The target was a Pseudomonas toxin of the YafO family, part of a type II toxin-antitoxin system. Its site consisted of a helical stretch, with hydrophobic side chains set among polar and charged ones, and the loops beside it.

Target sequence: MIEISPFFDNAFDLSDHTEQSFRDALVLLFQSYIQSHGHKLAGRDAPYHRPPNTVVTDVCLRHVHLSPLQPDKGARLQWKRNRTSDRCLVYARSTCKHHLLIAYMNDGAHSQAQDYDYLKALATIAEKWLHKNNLFADTDPVF

The starting design, a 64-residue minibinder: HPPTVLEKVADIRRLIAANPGLLPSIVERAGRILDYLEELHKGNDSRELRIFARIVGASIVAAI

Co-folded model of the target and the binder:
């Protein structure tokens, strides 16, 4: 089961057909990634570990890096070596493998990972989704 | 010679047709994006369109 948070749409101007199509392409990527446990354009997937002992770690808020769009040489090397980038999808996973796609971070994912108020807001969305659906956060580190 | 956006779209449509076991929701979402790419390519061939085609193609391959 894959659901898309209404918050996800805030990253896009959905009155613009190009942005609407890009939003749909990212949802398709995520859907295929989850279904097949991988995707050519998806990289390192991990929970956020900071700030510790907060809603962020309690819900095991996860992110998966996306292949950079127009990488310079350093970004290409970072992707080749580490499968990391400044682009990511933020999501939640339940113990019964339901998934909620929450947010897209474009060109600034490292800076936004240090914005703890923003991460707590995303994790609160995950917490409410888990509670509403009587689900429990999957804390297994394995994808 | 790298494939054009239209050539990539055609290849992806053939791949979908060859794999009737694909989830209907994946096929439907992919189809809408492919229709959009064909419509826009009529007047423009841009790097953005190539990015969309790459995402759709990789997503269909993953879903097979």
């Amino acid at each position: 089961m894959i659901e898309i948070s209404p918050f996800f749409d805030n990253a896009f101007d959905l009155s613009d057909h190009t942005e609407q199509s890009f939003r749909d392409a990212l949802v398709l990527l995520f859907q295929s990634y989850i279904q097949s446990h991988g995707h050519k354009l998806a990289g390192r997937d991990a929970p956020y570990h900071r700030p510790p002992n907060t809603v962020v770690t309690d819900v095991c808020l996860r992110h998966v890096h996306l292949s950079p769009l127009q990488p310079d040489k350093g970004a290409r090397l970072q992707w080749k070596r580490n499968r990391t980038s400044d682009r990511c999808l933020v999501y939640a996973r339940s113990t019964c493998k339901h998934h909620l796609l929450i947010a897209y971070m474009n060109d600034g994912a490292h800076s936004q990972a240090q914005d703890y108020d923003y991460l707590k807001a995303l994790a609160t969305i995950a917490e409410k989704w888990l509670h509403k659906n009587n689900l429990f956060a999957d804390t297994d580190p394995v994808f | 010679h790298p494939p054009t956006v239209l050539e990539k779209v055609a290849d992806i449509r053939r791949l979908i047709a060859a794999n009737p076991g694909l989830l209907p929701s994946i096929v439907e979402r992919a189809g809408r994006i492919l229709d959009y790419l064909e419509e826009l390519h009529k007047g423009n061939d841009s790097r953005e369109l190539r990015i969309f085609a790459r995402i759709v193609g990789a997503s269909i391959v993953a879903a097979i």

The binder's second and third helices lay against the target's helical surface from His17 to Ser36, and the third also reached target loop residues His39, Leu41, Leu69 and Gln70. All structures and binding outcomes here were computed, not measured. Each variant was made from, and compared with, the best design up to that point, called the reference.

## Variant 1: I51R and F52Q

These swaps replaced two hydrophobic residues on binder helix 3: Ile51, which rested on target Leu69, and Phe52, which lay against target Thr18 and Phe22. Together they decreased the binder's predicted affinity, and the starting design remained the reference. The variant could not be placed confidently on the target. Polar side chains probably suited this largely nonpolar patch poorly, though neither swap could be blamed separately.

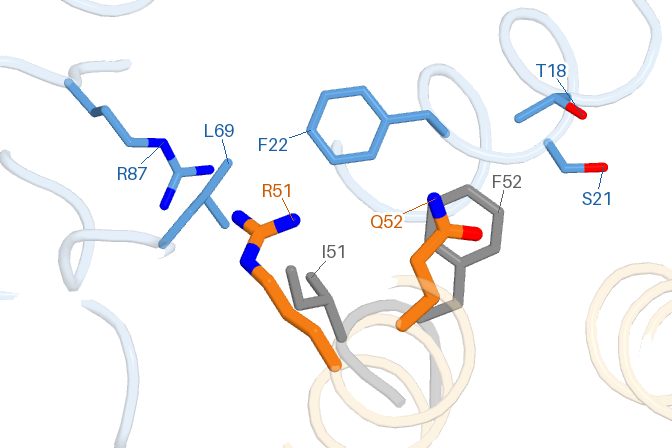
I51R and F52Q laid onto the reference pose, with old side chains gray, new ones orange, and target Thr18, Ser21, Phe22, Leu69 and Arg87 blue. In every panel, a dashed line is a polar contact in that particular model; a bond that most other predictions lack is treated as absent in the text.

## Variant 2: Y36R

Tyr36, on binder helix 2, touched target His17, Thr18 and Ser21 and hydrogen-bonded to Thr18. Upon Y36R, the complex was predicted to form far more readily, and this variant became the reference. Arg36 kept the contact with Ser21 and formed a salt bridge with target Asp24. Nearby, binder Leu40 reached target His17, while binder Ile33 left target Ala25. A flexible, positive side chain seemed to suit the surroundings of the acidic Asp24 better than an aromatic ring.

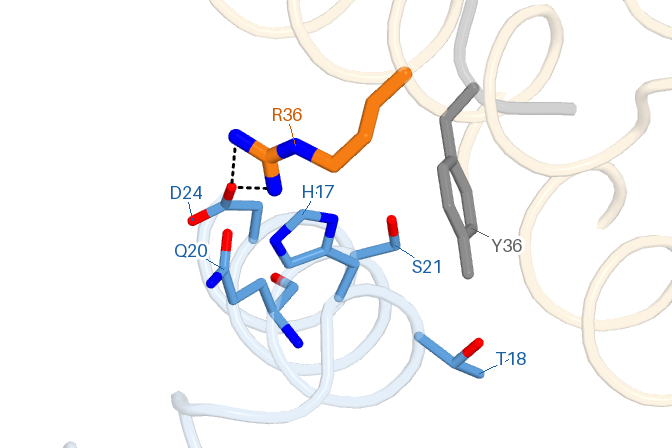
Y36R beside target His17, Thr18, Ser21 and Asp24.

## Variant 3: I26S

This swap put a small hydroxyl-bearing residue in place of Ile26, which leaned from binder helix 2 onto target Gln31. Taken alone, I26S was expected to make binding far less tight, and it was discarded. No reliable bound arrangement emerged. Serine presumably lacked the hydrophobic bulk to fill the space between the helices.

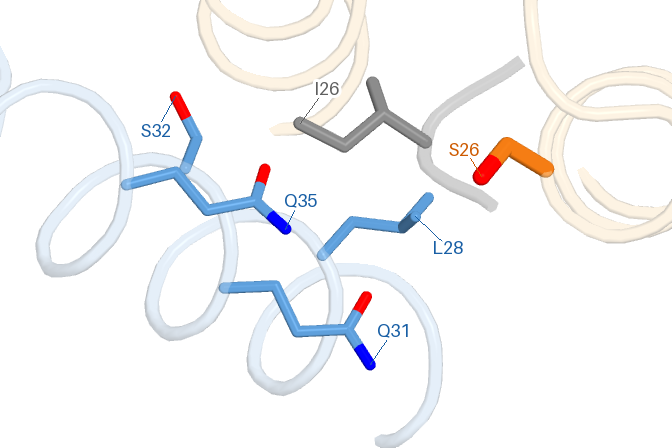
I26S near target Leu28, Gln31, Ser32 and Gln35.

## Variant 4: R29M

Arg29, on binder helix 2, lay across target Val27 and Leu28 and hydrogen-bonded to Gln31, but also sat near the like-charged target Arg23. The R29M swap sharply decreased predicted affinity and was dropped. Met29 touched target Asp24, Val27 and Leu28, and binder Ile33 regained target Ala25. However, target Gln31 lost its contacts with binder positions 25, 26 and 29. Methionine's side chain cannot donate a hydrogen bond, and losing this network probably outweighed any relief from repulsion.

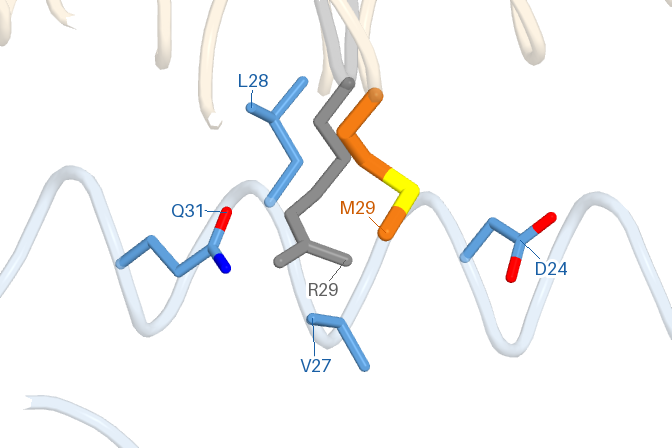
R29M among target Asp24, Val27, Leu28 and Gln31.

## Variant 5: A30L

Ala30, on binder helix 2, only grazed target Leu28. Upon A30L, the modelled complex formed far less readily, so alanine stayed. The variant had no dependable position on the target. A light contact need not mean spare room, and leucine may have wedged the helices apart.

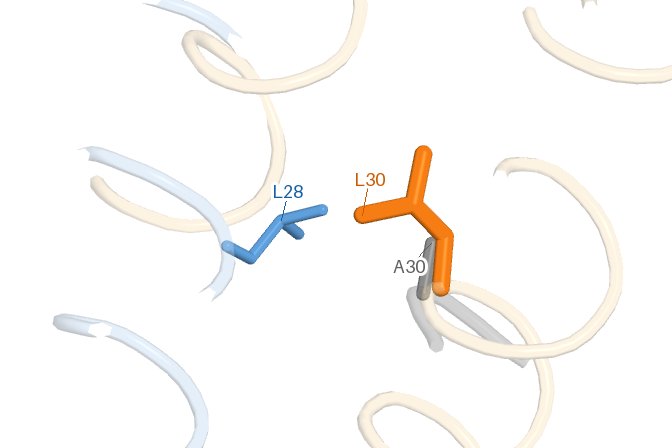
A30L laid onto the reference pose, with target Leu28.

## Variant 6: A30K

Here the same binder alanine, at the edge of target Leu28, became a flexible, charged lysine. On its own, A30K was predicted to bind far less tightly than the reference and was set aside. Again the bound arrangement was uncertain. Since a hydrophobic and a charged replacement fared alike, size was the likeliest shared problem.

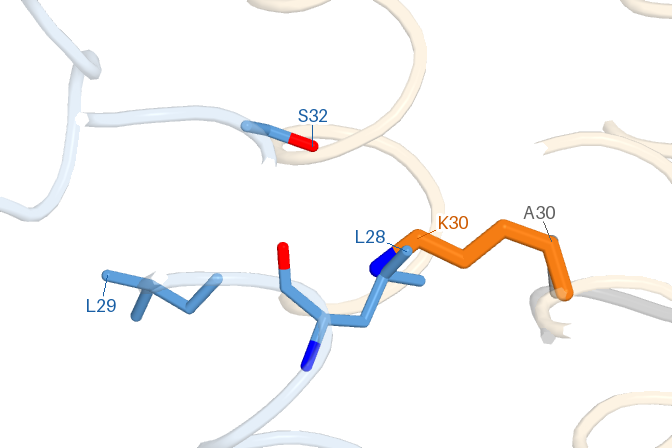
A30K laid onto the reference pose, with target Leu28, Leu29 and Ser32.

## Variant 7: R54D and V61E

Two acidic residues entered binder helix 3. Arg54 had brushed target Leu41 and Ser67, while Val61 had made no lasting contact. The pair increased predicted affinity, and both swaps joined Y36R in the reference. Asp54 found no steady partner, but Glu61 formed a salt bridge with target Lys40, against which binder Ala58 now also settled. The new charge pair was a plausible cause, although removing a positive charge from this helix might also have helped, and neither swap was tested alone.

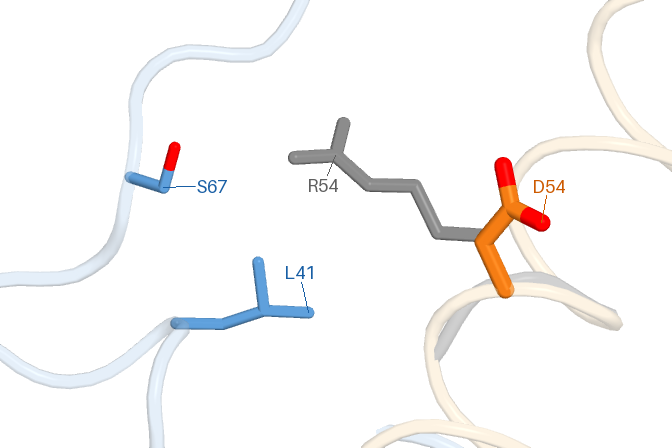
R54D near target Leu41 and Ser67.

## Variant 8: A30I and F52M

Binder Ala30 lightly touched target Leu28, and binder Phe52 now covered target Thr18, Ser21 and Phe22. Upon A30I and F52M, the complex was predicted to form far less readily, and neither was kept. The variant's contacts could not be assigned with confidence. Crowding at position 30 would fit the two earlier swaps there, leaving methionine's share unknown.

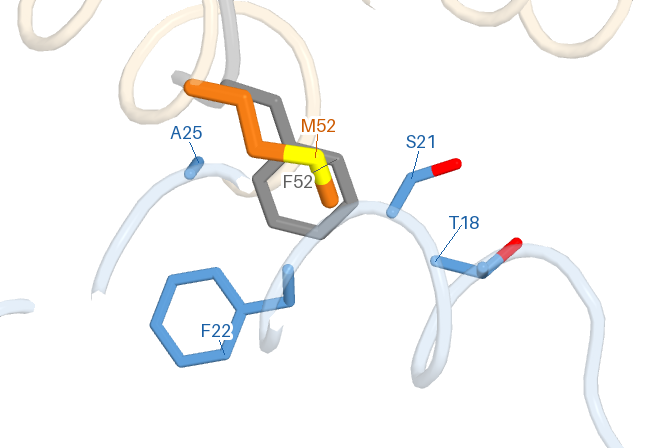
F52M facing target Thr18, Ser21, Phe22 and Ala25.

## Variant 9: R36Y

This swap returned tyrosine to binder position 36, where arginine paired with target Asp24. Taken alone, it was expected to leave the binder far less tightly bound, so Arg36 stayed. Tyr36 lay on target His17, Thr18 and Ser21 and hydrogen-bonded to the backbone of the first two. Binder Arg29 took over the bridge to Asp24, and binder Ile26 and Ile33 gained packing, while binder Leu40 lost His17. Those gains apparently did not compensate, again suggesting a preference for a flexible cation here.

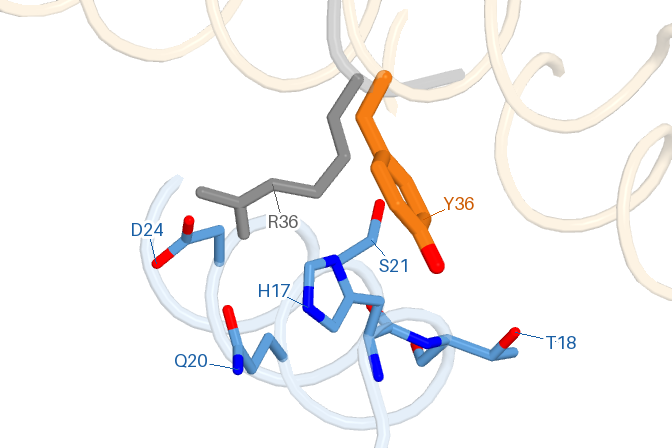
R36Y with target His17, Thr18, Ser21 and Asp24.

## Variant 10: E48S and F52W

On binder helix 3, Glu48 just reached target Thr18, and Phe52 sat against target Thr18, Ser21 and Phe22. The two swaps greatly decreased computed affinity and were discarded. Ser48 had no persistent contact, and Trp52 touched the same residues as phenylalanine, so the contacts did not explain a loss this large. The bigger ring may have fitted awkwardly, or serine may have destabilized the helix.

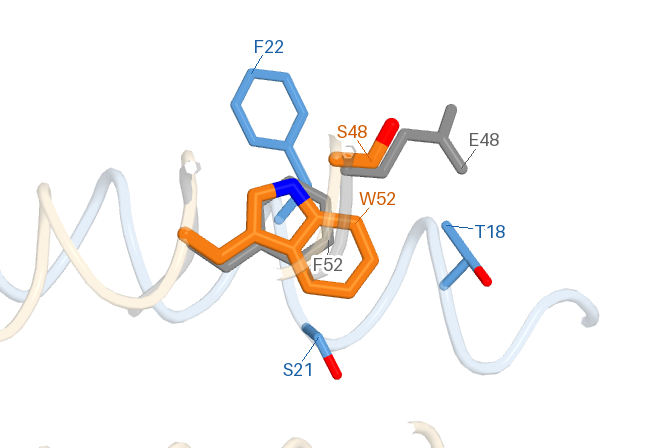
E48S and F52W near target Thr18, Ser21 and Phe22.

## Variant 11: S59M and A62R

Near the end of binder helix 3, Ser59 touched target Leu28 and made hydrogen bonds with Ser32 and His39. Binder Ala62 rested on that histidine and had a backbone hydrogen bond with target Ser36. Upon S59M and A62R, the modelled complex formed far less readily, and the reference stood. No trustworthy placement was found. Either long side chain could have prevented the close approach that backbone hydrogen bonds require.

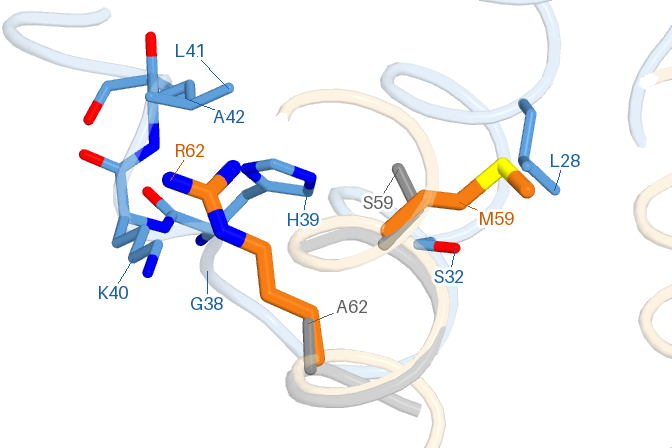
S59M and A62R laid onto the reference pose, near target Leu28, Ser32, His39, Lys40 and Leu41.

## Variant 12: I33E and A62P

Ile33, on binder helix 2, lay against target Asp24 and Leu28, while binder Ala62 met target Ser36 and His39. With I33E and A62P, the variant was predicted to bind far less tightly and was dropped. Its position on the target was unresolved. Glutamate may have been repelled by Asp24, and proline, lacking an amide hydrogen, may have disturbed the helix end. Their effects could not be separated.

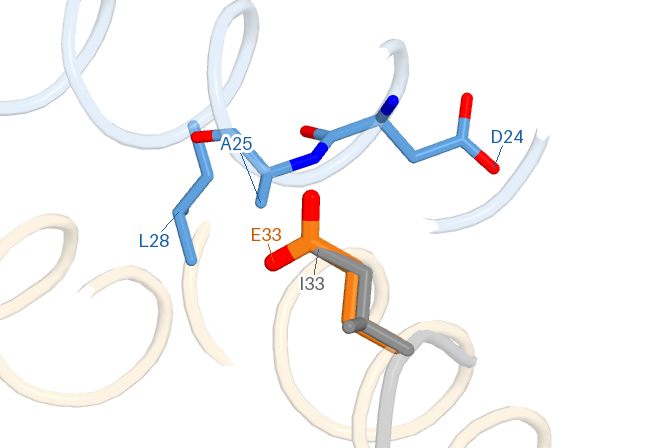
I33E laid onto the reference pose, with target Asp24, Ala25 and Leu28.

## Variant 13: A58L

Ala58, on binder helix 3, nestled against target loop residues Lys40 and Leu41. The A58L swap decreased predicted affinity, so alanine was retained. Leu58 still touched Leu41 but no longer Lys40. The smaller side chain probably let that loop lie closer to the helix.

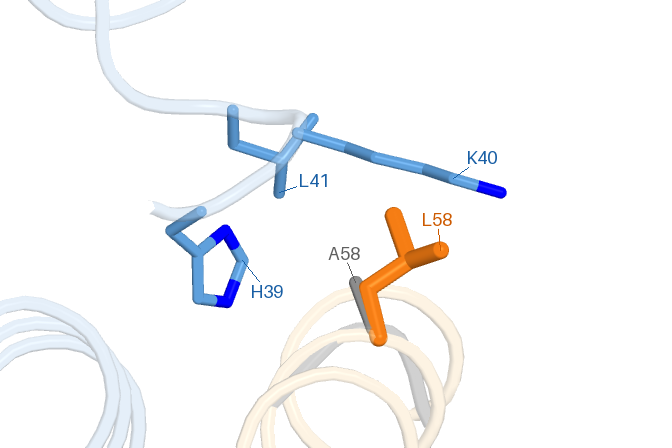
A58L against target His39, Lys40 and Leu41.

## Variant 14: L37Q

Leu37, on binder helix 2, made only glancing contact with target Ser21. Upon L37Q, the complex was expected to form less readily, and the swap was not kept. Gln37 did gain a hydrogen bond to Ser21. That bond may not have repaid the cost of stripping water from an amide, or leucine may have been supporting the binder's own core.

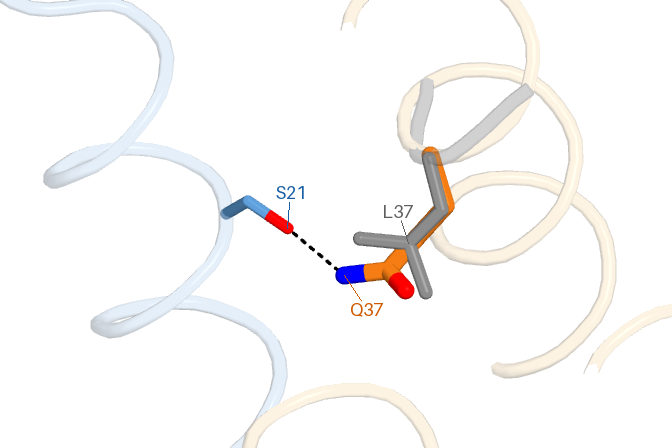
L37Q beside target Ser21.

## Variant 15: L23Q and R29V

Leu23, in a binder loop, touched target Gln35, while binder Arg29 contacted target Val27 and Leu28 and hydrogen-bonded to Gln31. The variant carrying L23Q and R29V was predicted to bind less tightly, leaving the reference unchanged. Gln23 hydrogen-bonded to Gln35, Val29 touched Leu28, and binder Ile26 gained target Leu28 and Ser32. Yet Gln31 lost its hydrogen bonds from binder positions 25 and 29. The resemblance to R29M suggested that this loss mattered, though L23Q may have contributed.

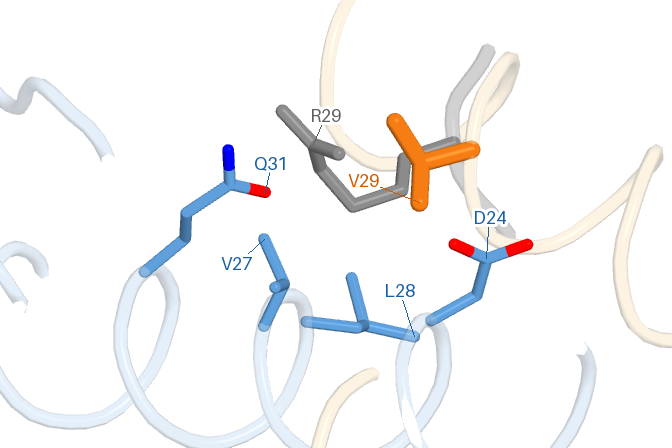
R29V with target Asp24, Val27, Leu28 and Gln31.

## Variant 16: R29N and F52I

These swaps shortened binder Arg29, the partner of target Val27, Leu28 and Gln31, and removed the ring of binder Phe52 from target Thr18, Ser21 and Phe22. Together they increased predicted affinity, and both entered the reference. Asn29 preserved the hydrogen bond to Gln31 without placing a positive charge near target Arg23. Ile52 touched Ser21 and Phe22, while binder Ile33 gained target Ala25 and binder Ile55 gained Phe22. Reduced repulsion, closer packing or both could have accounted for the gain.

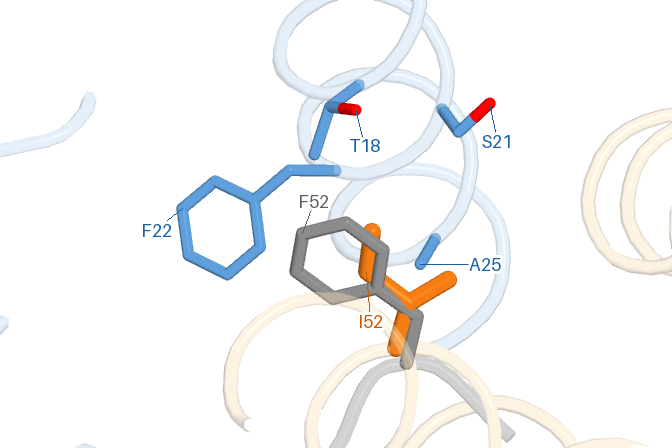
F52I among target Thr18, Ser21, Phe22 and Ala25.

## Variant 17: R36K

Binder Arg36, salt-bridged to target Asp24, was exchanged for lysine. Upon R36K, the modelled complex formed about as readily, and the reference kept arginine. Lys36 only skimmed target His17 and Ser21, with no steady salt bridge. The advantage over tyrosine therefore probably came from positive charge in this region, or from the ring's absence, more than from one particular bridge.

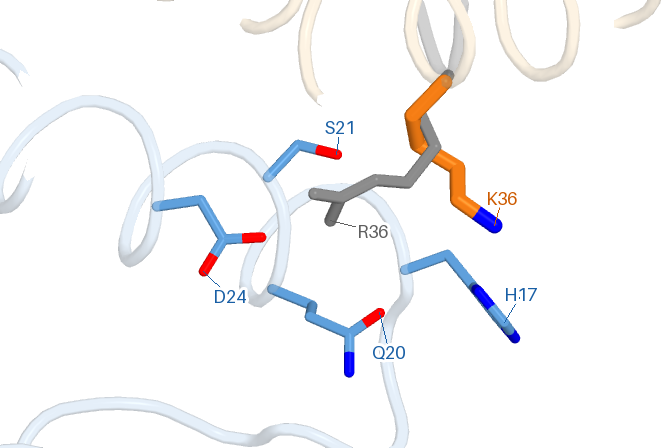
R36K near target His17, Gln20, Ser21 and Asp24.

## Variant 18: V56F and A58G

On binder helix 3, Val56 met target Leu28, and Ala58 met target Lys40 and Leu41. With V56F and A58G, the variant was expected to bind far less tightly and was discarded. It yielded no convincing bound structure. Phenylalanine might have crowded Leu28, while glycine might have cost loop contact and loosened the helix. Either could have been responsible.

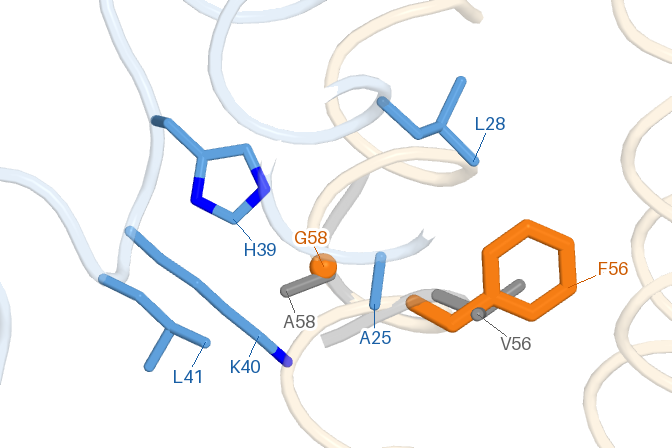
V56F and A58G with target Ala25, Leu28, His39, Lys40 and Leu41.

## The resulting design

The best design overall was variant 16, carrying R29N, Y36R, F52I, R54D and V61E. It was predicted to bind far better than the start, with a confidently modelled interface.

Its sequence: HPPTVLEKVADIRRLIAANPGLLPSIVENAGRILDRLEELHKGNDSRELRIIADIVGASIEAAI

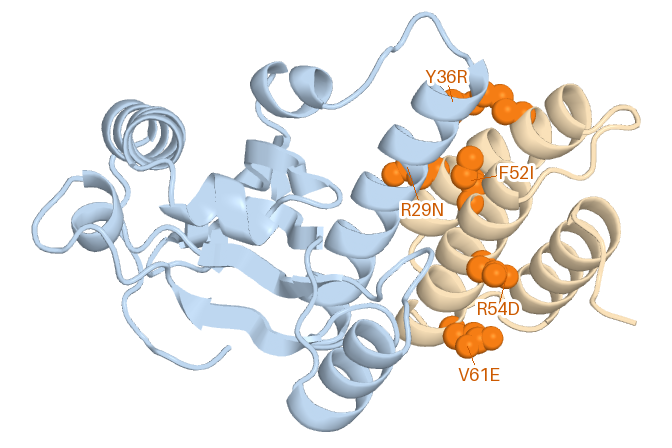
The whole final complex, with the target pale blue, the binder pale orange, and side chains that differ from the start as orange spheres.

The predictions favored an aliphatic centre, with binder Ile26, Ile33, Ile52, Ile55 and Val56 covering target Phe22, Ala25, Leu28 and Leu29, and binder Ile51 on target Leu69. Around it they favored arginine or lysine at binder position 36 near target Asp24, and a hydrogen-bonding residue at position 29 for target Gln31. Binder Glu61 opposite target Lys40 fitted this complementary rim, though, like Asn29, Ile52 and Asp54, it was tested only in a pair. Small residues were preferred where the chains came close: alanine at binder positions 30 and 58 and, judging from paired swaps, Ser59 and Ala62.

The predictions disfavored enlarging those small residues, making the hydrophobic centre polar, restoring tyrosine at binder position 36, and giving up the hydrogen bond to target Gln31. Variants with bulkier aromatics at binder position 52 or 56 also fared poorly, although each carried a second swap.